Interviewer: The site on this Polynucleobacter PqqD family protein mixes aliphatic and aromatic side chains with acidic ones, so a binder has to cover oily surface without stranding charges away from water. Our candidate is a 73-residue minibinder.

The target sequence is: MSNYYEINSPHVISESLGGETVIINLQTGTYHNLNGNSSRVWQALTRPVDLDTLVDAVRCAPPVQERPDLQRALAFFLESLLAQELVRIAIKPEQVESLDVIDLSSLELICESYTDMQDLLGLDPIHEVDPQAGWPNKIQTPPA

The starting binder is: SRFNRVVRFLKLHFKDMEILSRRSFLDENGDPRMILTVRLGGFIYTYDFTLKDGLISPIVYDADGREIFRRDN

Predicted starting complex, target first:
């Protein structure tokens, strides 16, 4: 496969802390949480990377994982991220950087998705906070 | 917990948000509730979150205690 994948910045923002990653897709208004294994794969996508490079970088804890199974799990995960617009197809970089080893405890690559916070995203106060109108048109600036 | 994840999402979404206080408890019906006071954009707001039947229902108050936003489920 010749596709390169990368995080769909700036439309997708994320923060990795404590072995988990929280993600907001600002275009779709969806929120996501990645478990520890998914979070480690996600961090490798800060630069364009193809599937074979990811497969080569992964070291999975026992029991033994055969390469086709590892490739299938990673491909499925990448396609899920692509379908949710969390990653995009990237241009192949002129110089491909090597990946650090990605230690996984299993091939369980979970992305939990949420829409119950969507009202907070639908009117993005990072781009438009009117001091007189409030959040999203209702975060009040006190009258003078 | 679900409220910990909500706080992480809010801090990610509102990059300059400062948490001034946080209190979580069960309401009279046994439903989880969180009162979160923040500084955002130079102003103070209070979130009142209720988690009921797996759904988060925020109410937001300004510094004067006036309700400025609500989502009911």
């Amino acid at each position: 496969m010749s596709n390169y994948y990368e995080i769909n910045s700036p439309h997708v923002i994320s923060e990795s802390l404590g072995g988990e990653t929280v993600i907001i897709n600002l275009q779709t208004g969806t929120y996501h949480n990645l478990n520890g294994n998914s979070s480690r794969v996600w961090q490798a996508l800060t630069r364009p990377v193809d599937l074979d490079t990811l497969v080569d970088a992964v070291r999975c804890a026992p029991p033994v994982q055969e390469r086709p199974d590892l490739q299938r799990a990673l491909a499925f995960f990448l396609e899920s991220l692509l379908a949710q617009e969390l990653v995009r197809i990237a241009i192949k970089p002129e110089q491909v950087e090597s990946l650090d080893v990605i230690d996984l405890s299993s091939l369980e690559l979970i992305c939990e998705s949420y829409t119950d916070m969507q009202d907070l995203l639908g009117l993005d106060p990072i781009h438009e906070v009117d001091p007189q109108a409030g959040w999203p048109n209702k975060i009040q600036t006190p009258p003078a | 917990s679900r409220f910990n994840r909500v706080v992480r999402f809010l801090k990610l979404h509102f990059k300059d948000m400062e948490i001034l206080s946080r209190r979580s408890f069960l309401d009279e019906n046994g439903d989880p509730r969180m009162i979160l006071t923040v500084r955002l954009g130079g102003f103070i707001y209070t979130y009142d979150f209720t988690l009921k039947d797996g759904l988060i229902s925020p109410i937001v108050y300004d510094a004067d205690g006036r309700e400025i936003f609500r989502r009911d489920n």

How should we read the comparisons?

Designer: All structures and binding outcomes here are computed, with no experiment behind them. Each step makes one or more substitutions in the template, the best binder so far, and is ranked against it.

Interviewer: What does F69I do in the binder's fifth strand?

Designer: It is predicted to be very damaging. F69 rests against target D119, and the shorter, branched isoleucine may be a poor substitute for that flat ring. The variant has no reliable pose to check this against.

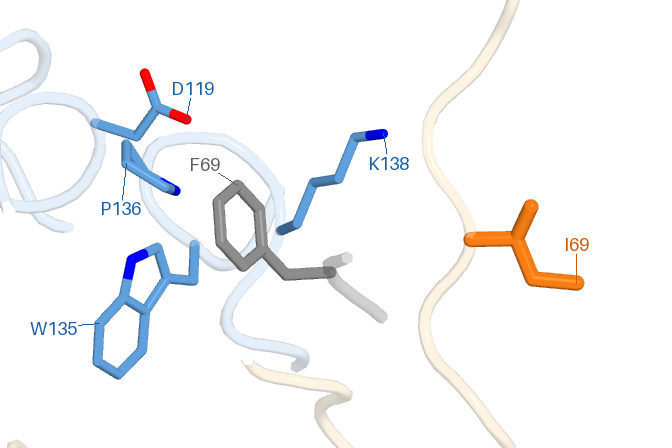
F69I is laid onto the template's pose near target D119 and W135, with the old side chain gray, the new one orange and target residues blue. In every panel, a dashed line is a polar contact in that particular model; the text goes by what most predictions agree on, which may be fewer bonds.

Interviewer: And F14Y, in a loop?

Designer: Predicted binding is essentially unchanged, so the template stays. F14 only grazes target P125. In a shifted pose, tyrosine meets target L123 and hydrogen-bonds to the backbone of L120 and L123, perhaps just repaying the cost of taking its hydroxyl out of water.

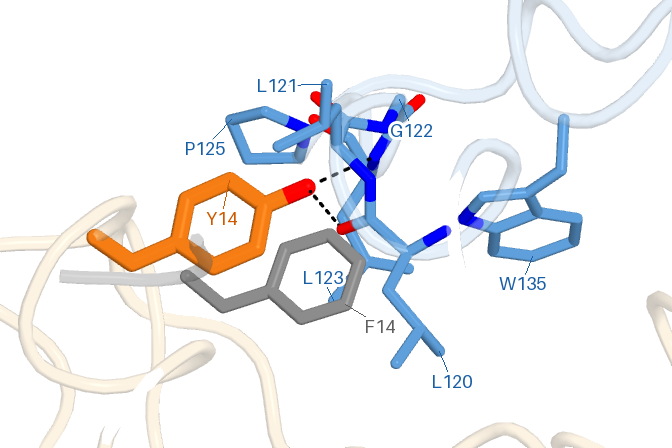
F14Y is shown with target L120, L123 and P125.

Interviewer: What about F9S/K15V, in the first helix and a loop?

Designer: The pair gives a large predicted loss. F9 lies against target V22, Y31, H32 and Y114, while binder K15 has no stable contact. Putting a small polar serine on that patch is a plausible cause, but the variant cannot be placed confidently and the two effects are not separated.

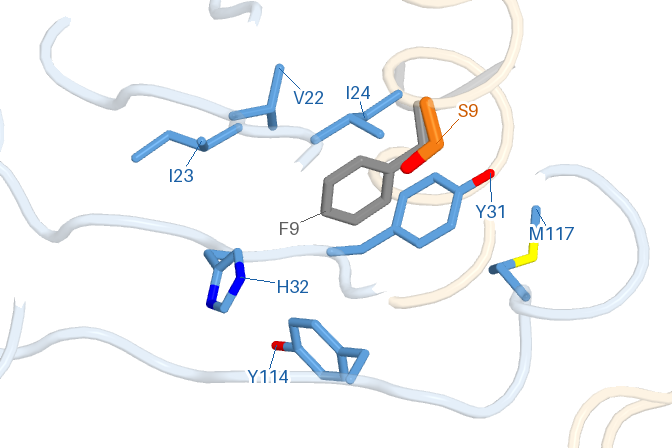
F9S is overlaid on the template's pose beside target V22, Y31, H32 and Y114.

Interviewer: How does Y47F fare in the third strand?

Designer: It scores far below the template. Only a hydroxyl goes, and Y47 has no consistent target contact, yet no dependable pose emerges. The contacts do not explain this.

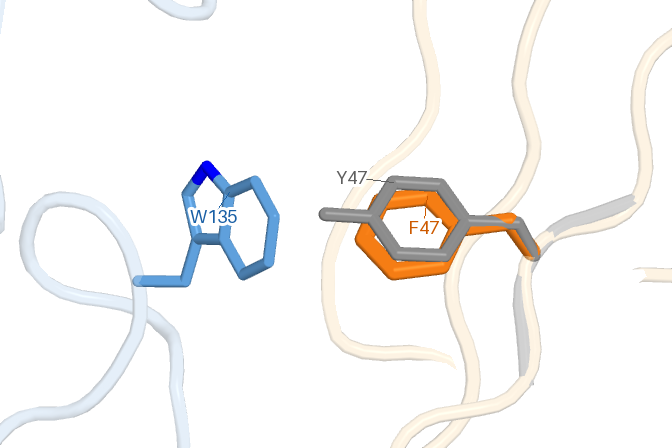
Y47F is overlaid on the template's pose near target W135.

Interviewer: What happens with F14I?

Designer: Predicted binding is sharply reduced, and the pose becomes uncertain. The light touch of F14 on target P125 hardly accounts for that. Since tyrosine is tolerated, this loop may prefer an aromatic ring to a side chain that branches near the backbone.

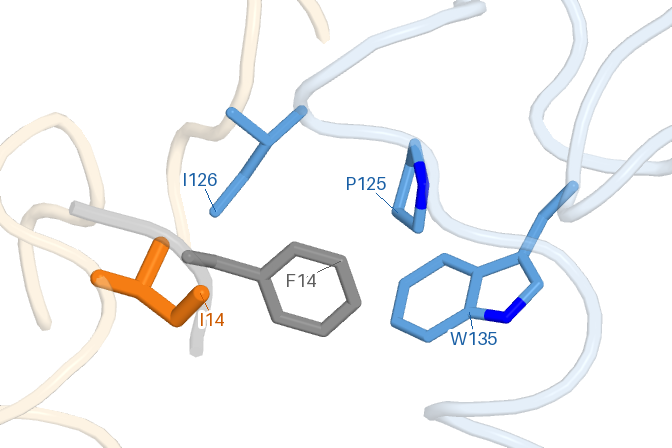
F14I is placed on the template's pose near target P125, I126 and W135.

Interviewer: And R8G, in the first helix?

Designer: It underperforms in silico. R8 hydrogen-bonds to the backbone of target E15 and leans on V22, whereas glycine merely brushes L17 and V22. The pose shifts, and binder K11 gains a salt bridge to target E15 while binder R2 loses one to target D116. Glycine may also loosen the helix.

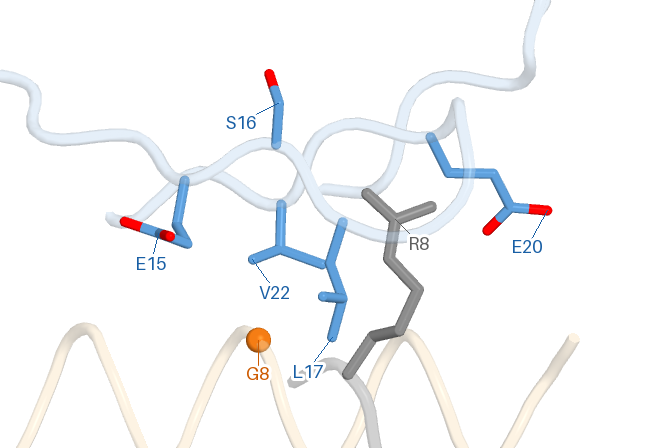
R8G is shown with target E15, L17 and V22.

Interviewer: What does L10F do in the same helix?

Designer: It brings a large predicted loss. L10 just reaches target L120, and the variant has no trustworthy pose. The ring may be too bulky here, though the contacts cannot establish that.

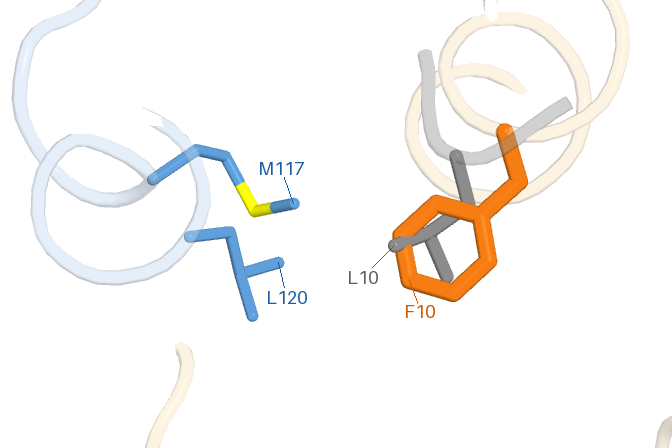
L10F is overlaid on the template's pose beside target M117 and L120.

Interviewer: And R5I, also in that helix?

Designer: It scores far above the template and replaces it. R5 touches target N33, forms a salt bridge with E112 and hydrogen-bonds to Y114. Isoleucine gives up those polar bonds and nestles against target Y31, N33 and Y114. As the pose shifts, binder F9 trades target V22 and H32 for I24 and L121. A compact hydrophobe seems to suit the two tyrosines better than a flexible, charged chain.

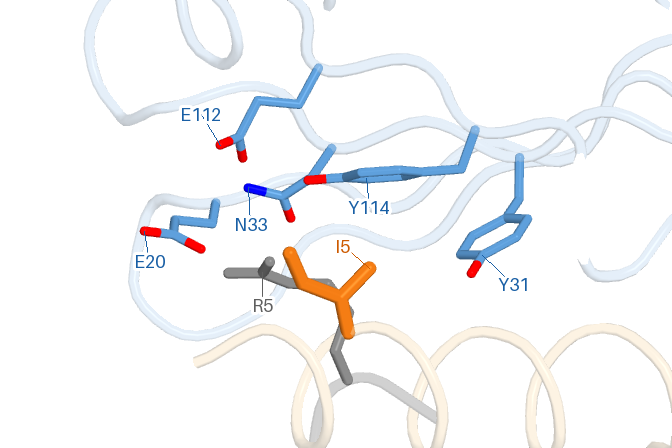
R5I is shown with target Y31, N33, E112 and Y114.

Interviewer: With I5 carried forward, what about I5F/F14V?

Designer: Together they are predicted to be very damaging. In a shifted pose, F5 keeps target N33 but loses both tyrosines, while V14, like F14, only skims target D124. The ring may fit poorly at position 5, or valine may share isoleucine's apparent problem at 14. This step cannot apportion the loss.

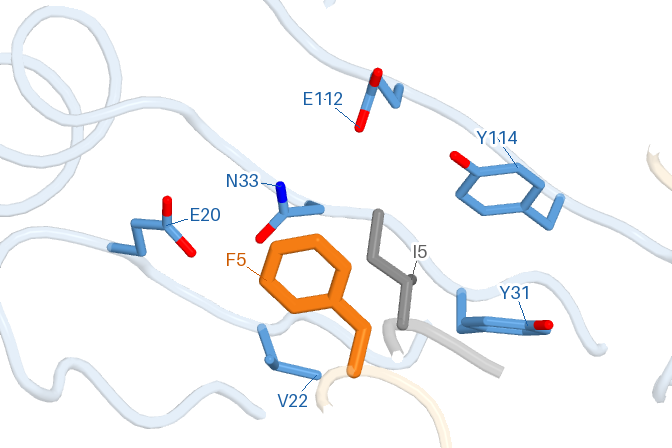
I5F is shown with target Y31, N33 and Y114.

Interviewer: How about I56H, in the fourth strand?

Designer: Predicted binding falls steeply. I56 sits against target D116 and M117, with its backbone hydrogen-bonded to D116. Histidine holds no lasting contact, and binder I5 and V6 lose target Y31 as the pose moves. Aliphatic packing here probably helps seat the strand.

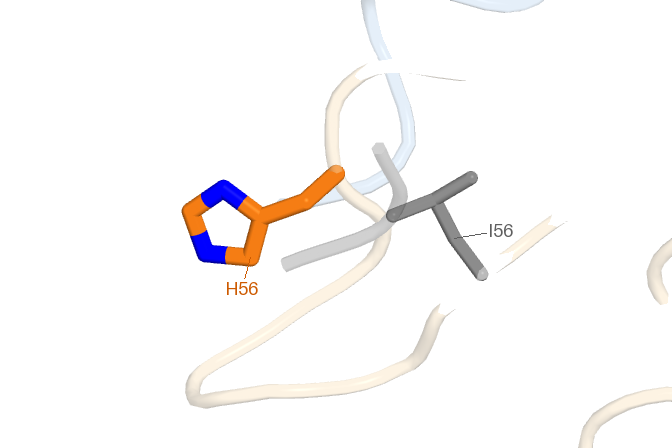
I56H is shown with the old binder laid onto the new pose and no target residue close enough to draw.

Interviewer: What comes of F9W?

Designer: It scores below the template. F9 contacts target I24, Y31, M117 and L121. Tryptophan exchanges I24 and L121 for V22, H32 and Y114, adding a hydrogen bond to the H32 backbone. However, binder I5 loses both target tyrosines, suggesting that the larger ring displaces the helix.

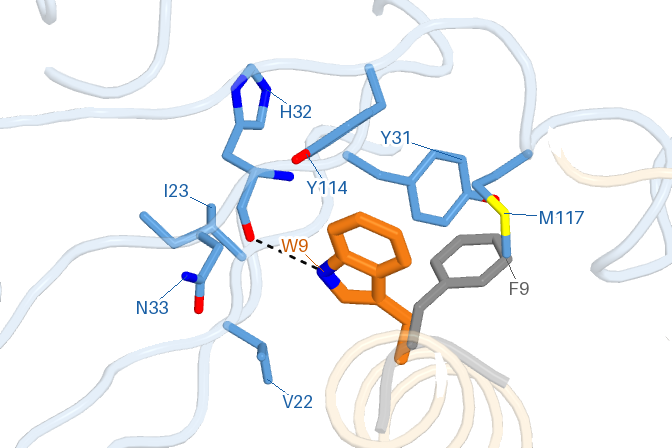
F9W is shown with target V22, Y31, H32, Y114 and M117.

Interviewer: And D16K/R71Q, in a loop and the fifth strand?

Designer: This is a predicted gain, and both substitutions enter the template. Binder D16 has no steady partner, whereas K16 lies against target E128, where a positive charge should be more welcome. Q71 gives up arginine's salt bridge to target D119, but keeps the hydrogen bond to the D116 backbone, adds one to the D119 backbone and touches M117. The pose also shifts, and neither substitution can take sole credit.

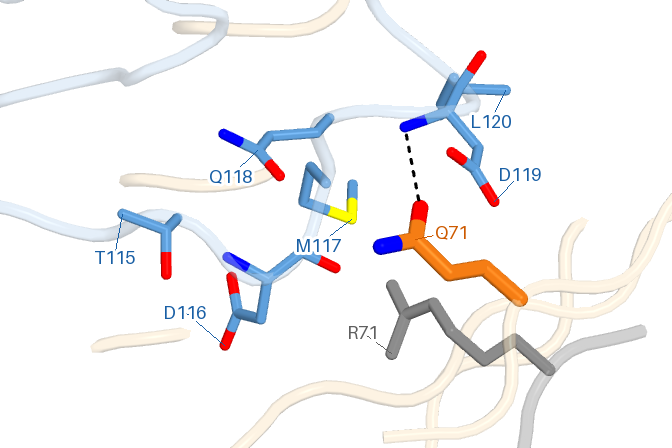
R71Q is shown with target D116, M117 and D119.

Interviewer: What does H13V do in the first helix?

Designer: It is predicted to be tolerated, with no gain, so H13 stays. Histidine contacts target I24, L121 and P125 and hydrogen-bonds to the backbone of L121 and L123. Valine only grazes target I24, L121 and E128. The contacts leave unclear why losing so much costs so little.

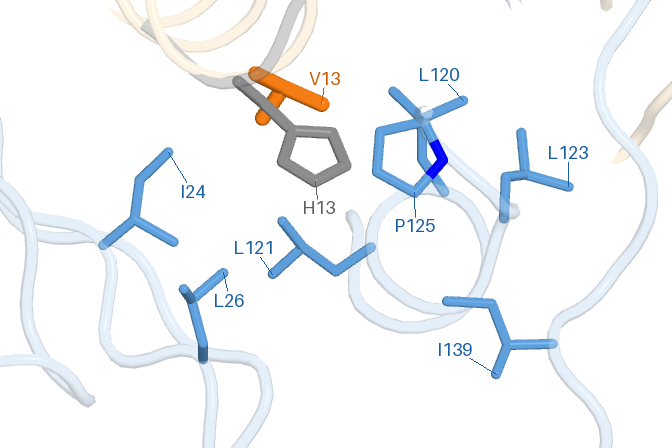
H13V is shown with target I24, L121, L123 and P125.

Interviewer: And F69R?

Designer: Predicted binding is reduced. F69 now lies against target D119, L120 and W135. Arginine hydrogen-bonds to the D119 backbone and reaches target L120 and I139, but loses W135 as the pose shifts. Taken with F69I, this suggests a preference for an aromatic face.

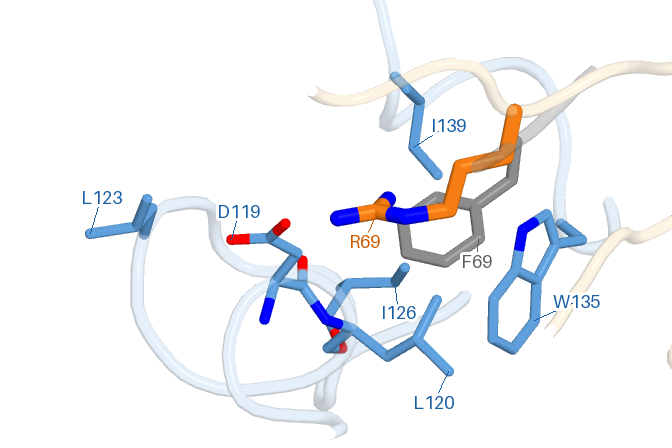
F69R is shown with target D119, L120, W135 and I139.

Interviewer: How does K16S compare?

Designer: It scores about level, and the template keeps K16. Serine replaces lysine's packing against target E128 with hydrogen bonds from its backbone and side chain, so a positive charge appears dispensable here.

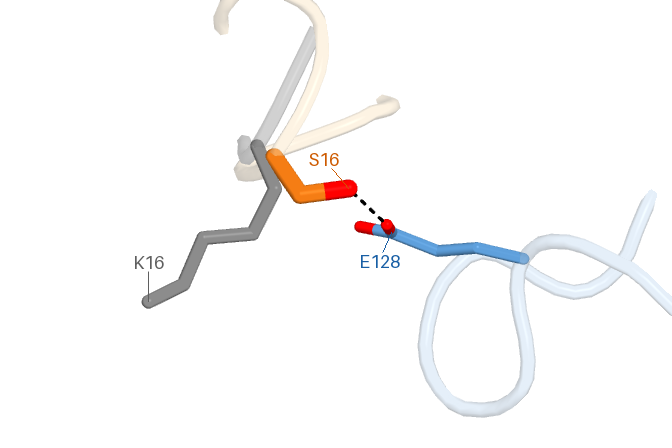
K16S is shown with target E128.

Interviewer: What about F9V/H13I?

Designer: The pair underperforms in silico and adopts a different pose. V9 gains target V22 and keeps I24, Y31 and L120, but loses M117 and L121. Binder I13 touches target I24, L120 and L121 without histidine's hydrogen bonds. This step alone cannot say which substitution is responsible.

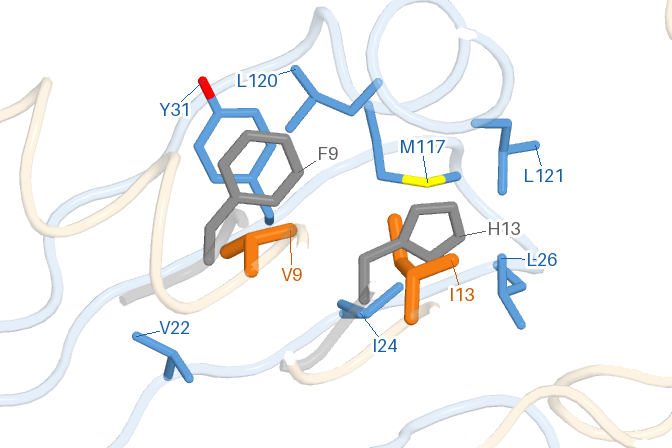
F9V/H13I is shown with target V22, I24, Y31, L120 and L121.

Interviewer: And F9V by itself?

Designer: It is predicted to be advantageous and joins the template. Valine keeps target I24, Y31, M117 and L121 and swaps L120 for V22. Binder V6 gains target Y31, and binder L10 picks up target L120, so the smaller hydrophobe may let its neighbors settle in. The comparison also points to H13I as the liability in the previous step, at least alongside V9.

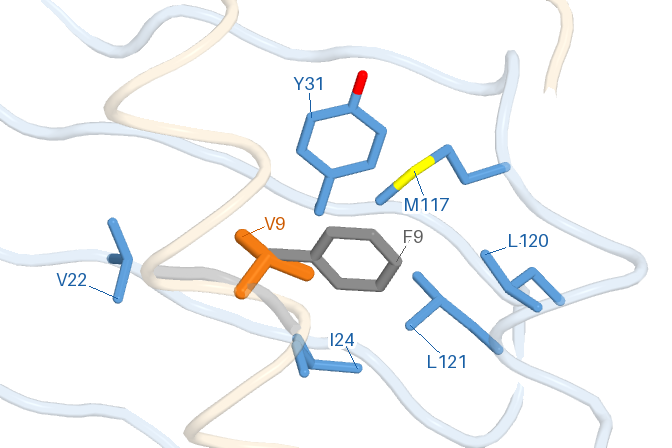
F9V is shown with target V22, I24, Y31, M117 and L121.

Interviewer: Which variant ranks highest overall?

Designer: The one carrying R5I/F9V/D16K/R71Q, which scores far above the start and has a confidently predicted interface.

Its sequence is: SRFNIVVRVLKLHFKKMEILSRRSFLDENGDPRMILTVRLGGFIYTYDFTLKDGLISPIVYDADGREIFRQDN

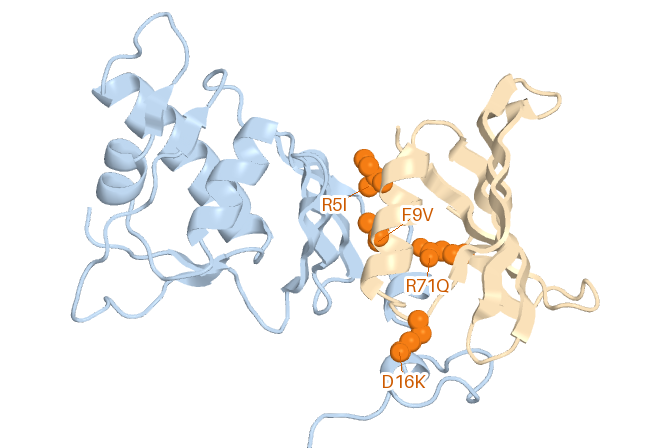
The whole final complex shows the target in pale blue and the binder in pale orange, with side chains that differ from the start as orange spheres.

Interviewer: So what does this target want from a binder?

Designer: The predictions favor a helix with compact hydrophobes: isoleucine at binder position 5 against target Y31 and N33, and valine at 9 among target V22, I24, Y31, M117 and L121. They also favor arginine at 8 reaching the target E15 backbone, isoleucine at 56 beside target D116 and M117, and phenylalanine at 69 against target L120 and W135. Elsewhere in the binder, they support keeping L10, Y47 and an aromatic ring at 14. Binder K16 and Q71 are favored as a pair, with serine about as good at 16.

They argue against larger rings at binder positions 9 and 10, glycine at 8, histidine at 56, phenylalanine at 47, isoleucine at 14, and isoleucine or arginine at 69. Position 13 accepts valine alongside F9, but with V9, histidine is preferred to isoleucine. Across this site, a side chain that lets its neighbors pack appears to matter more for predicted binding than an extra hydrogen bond.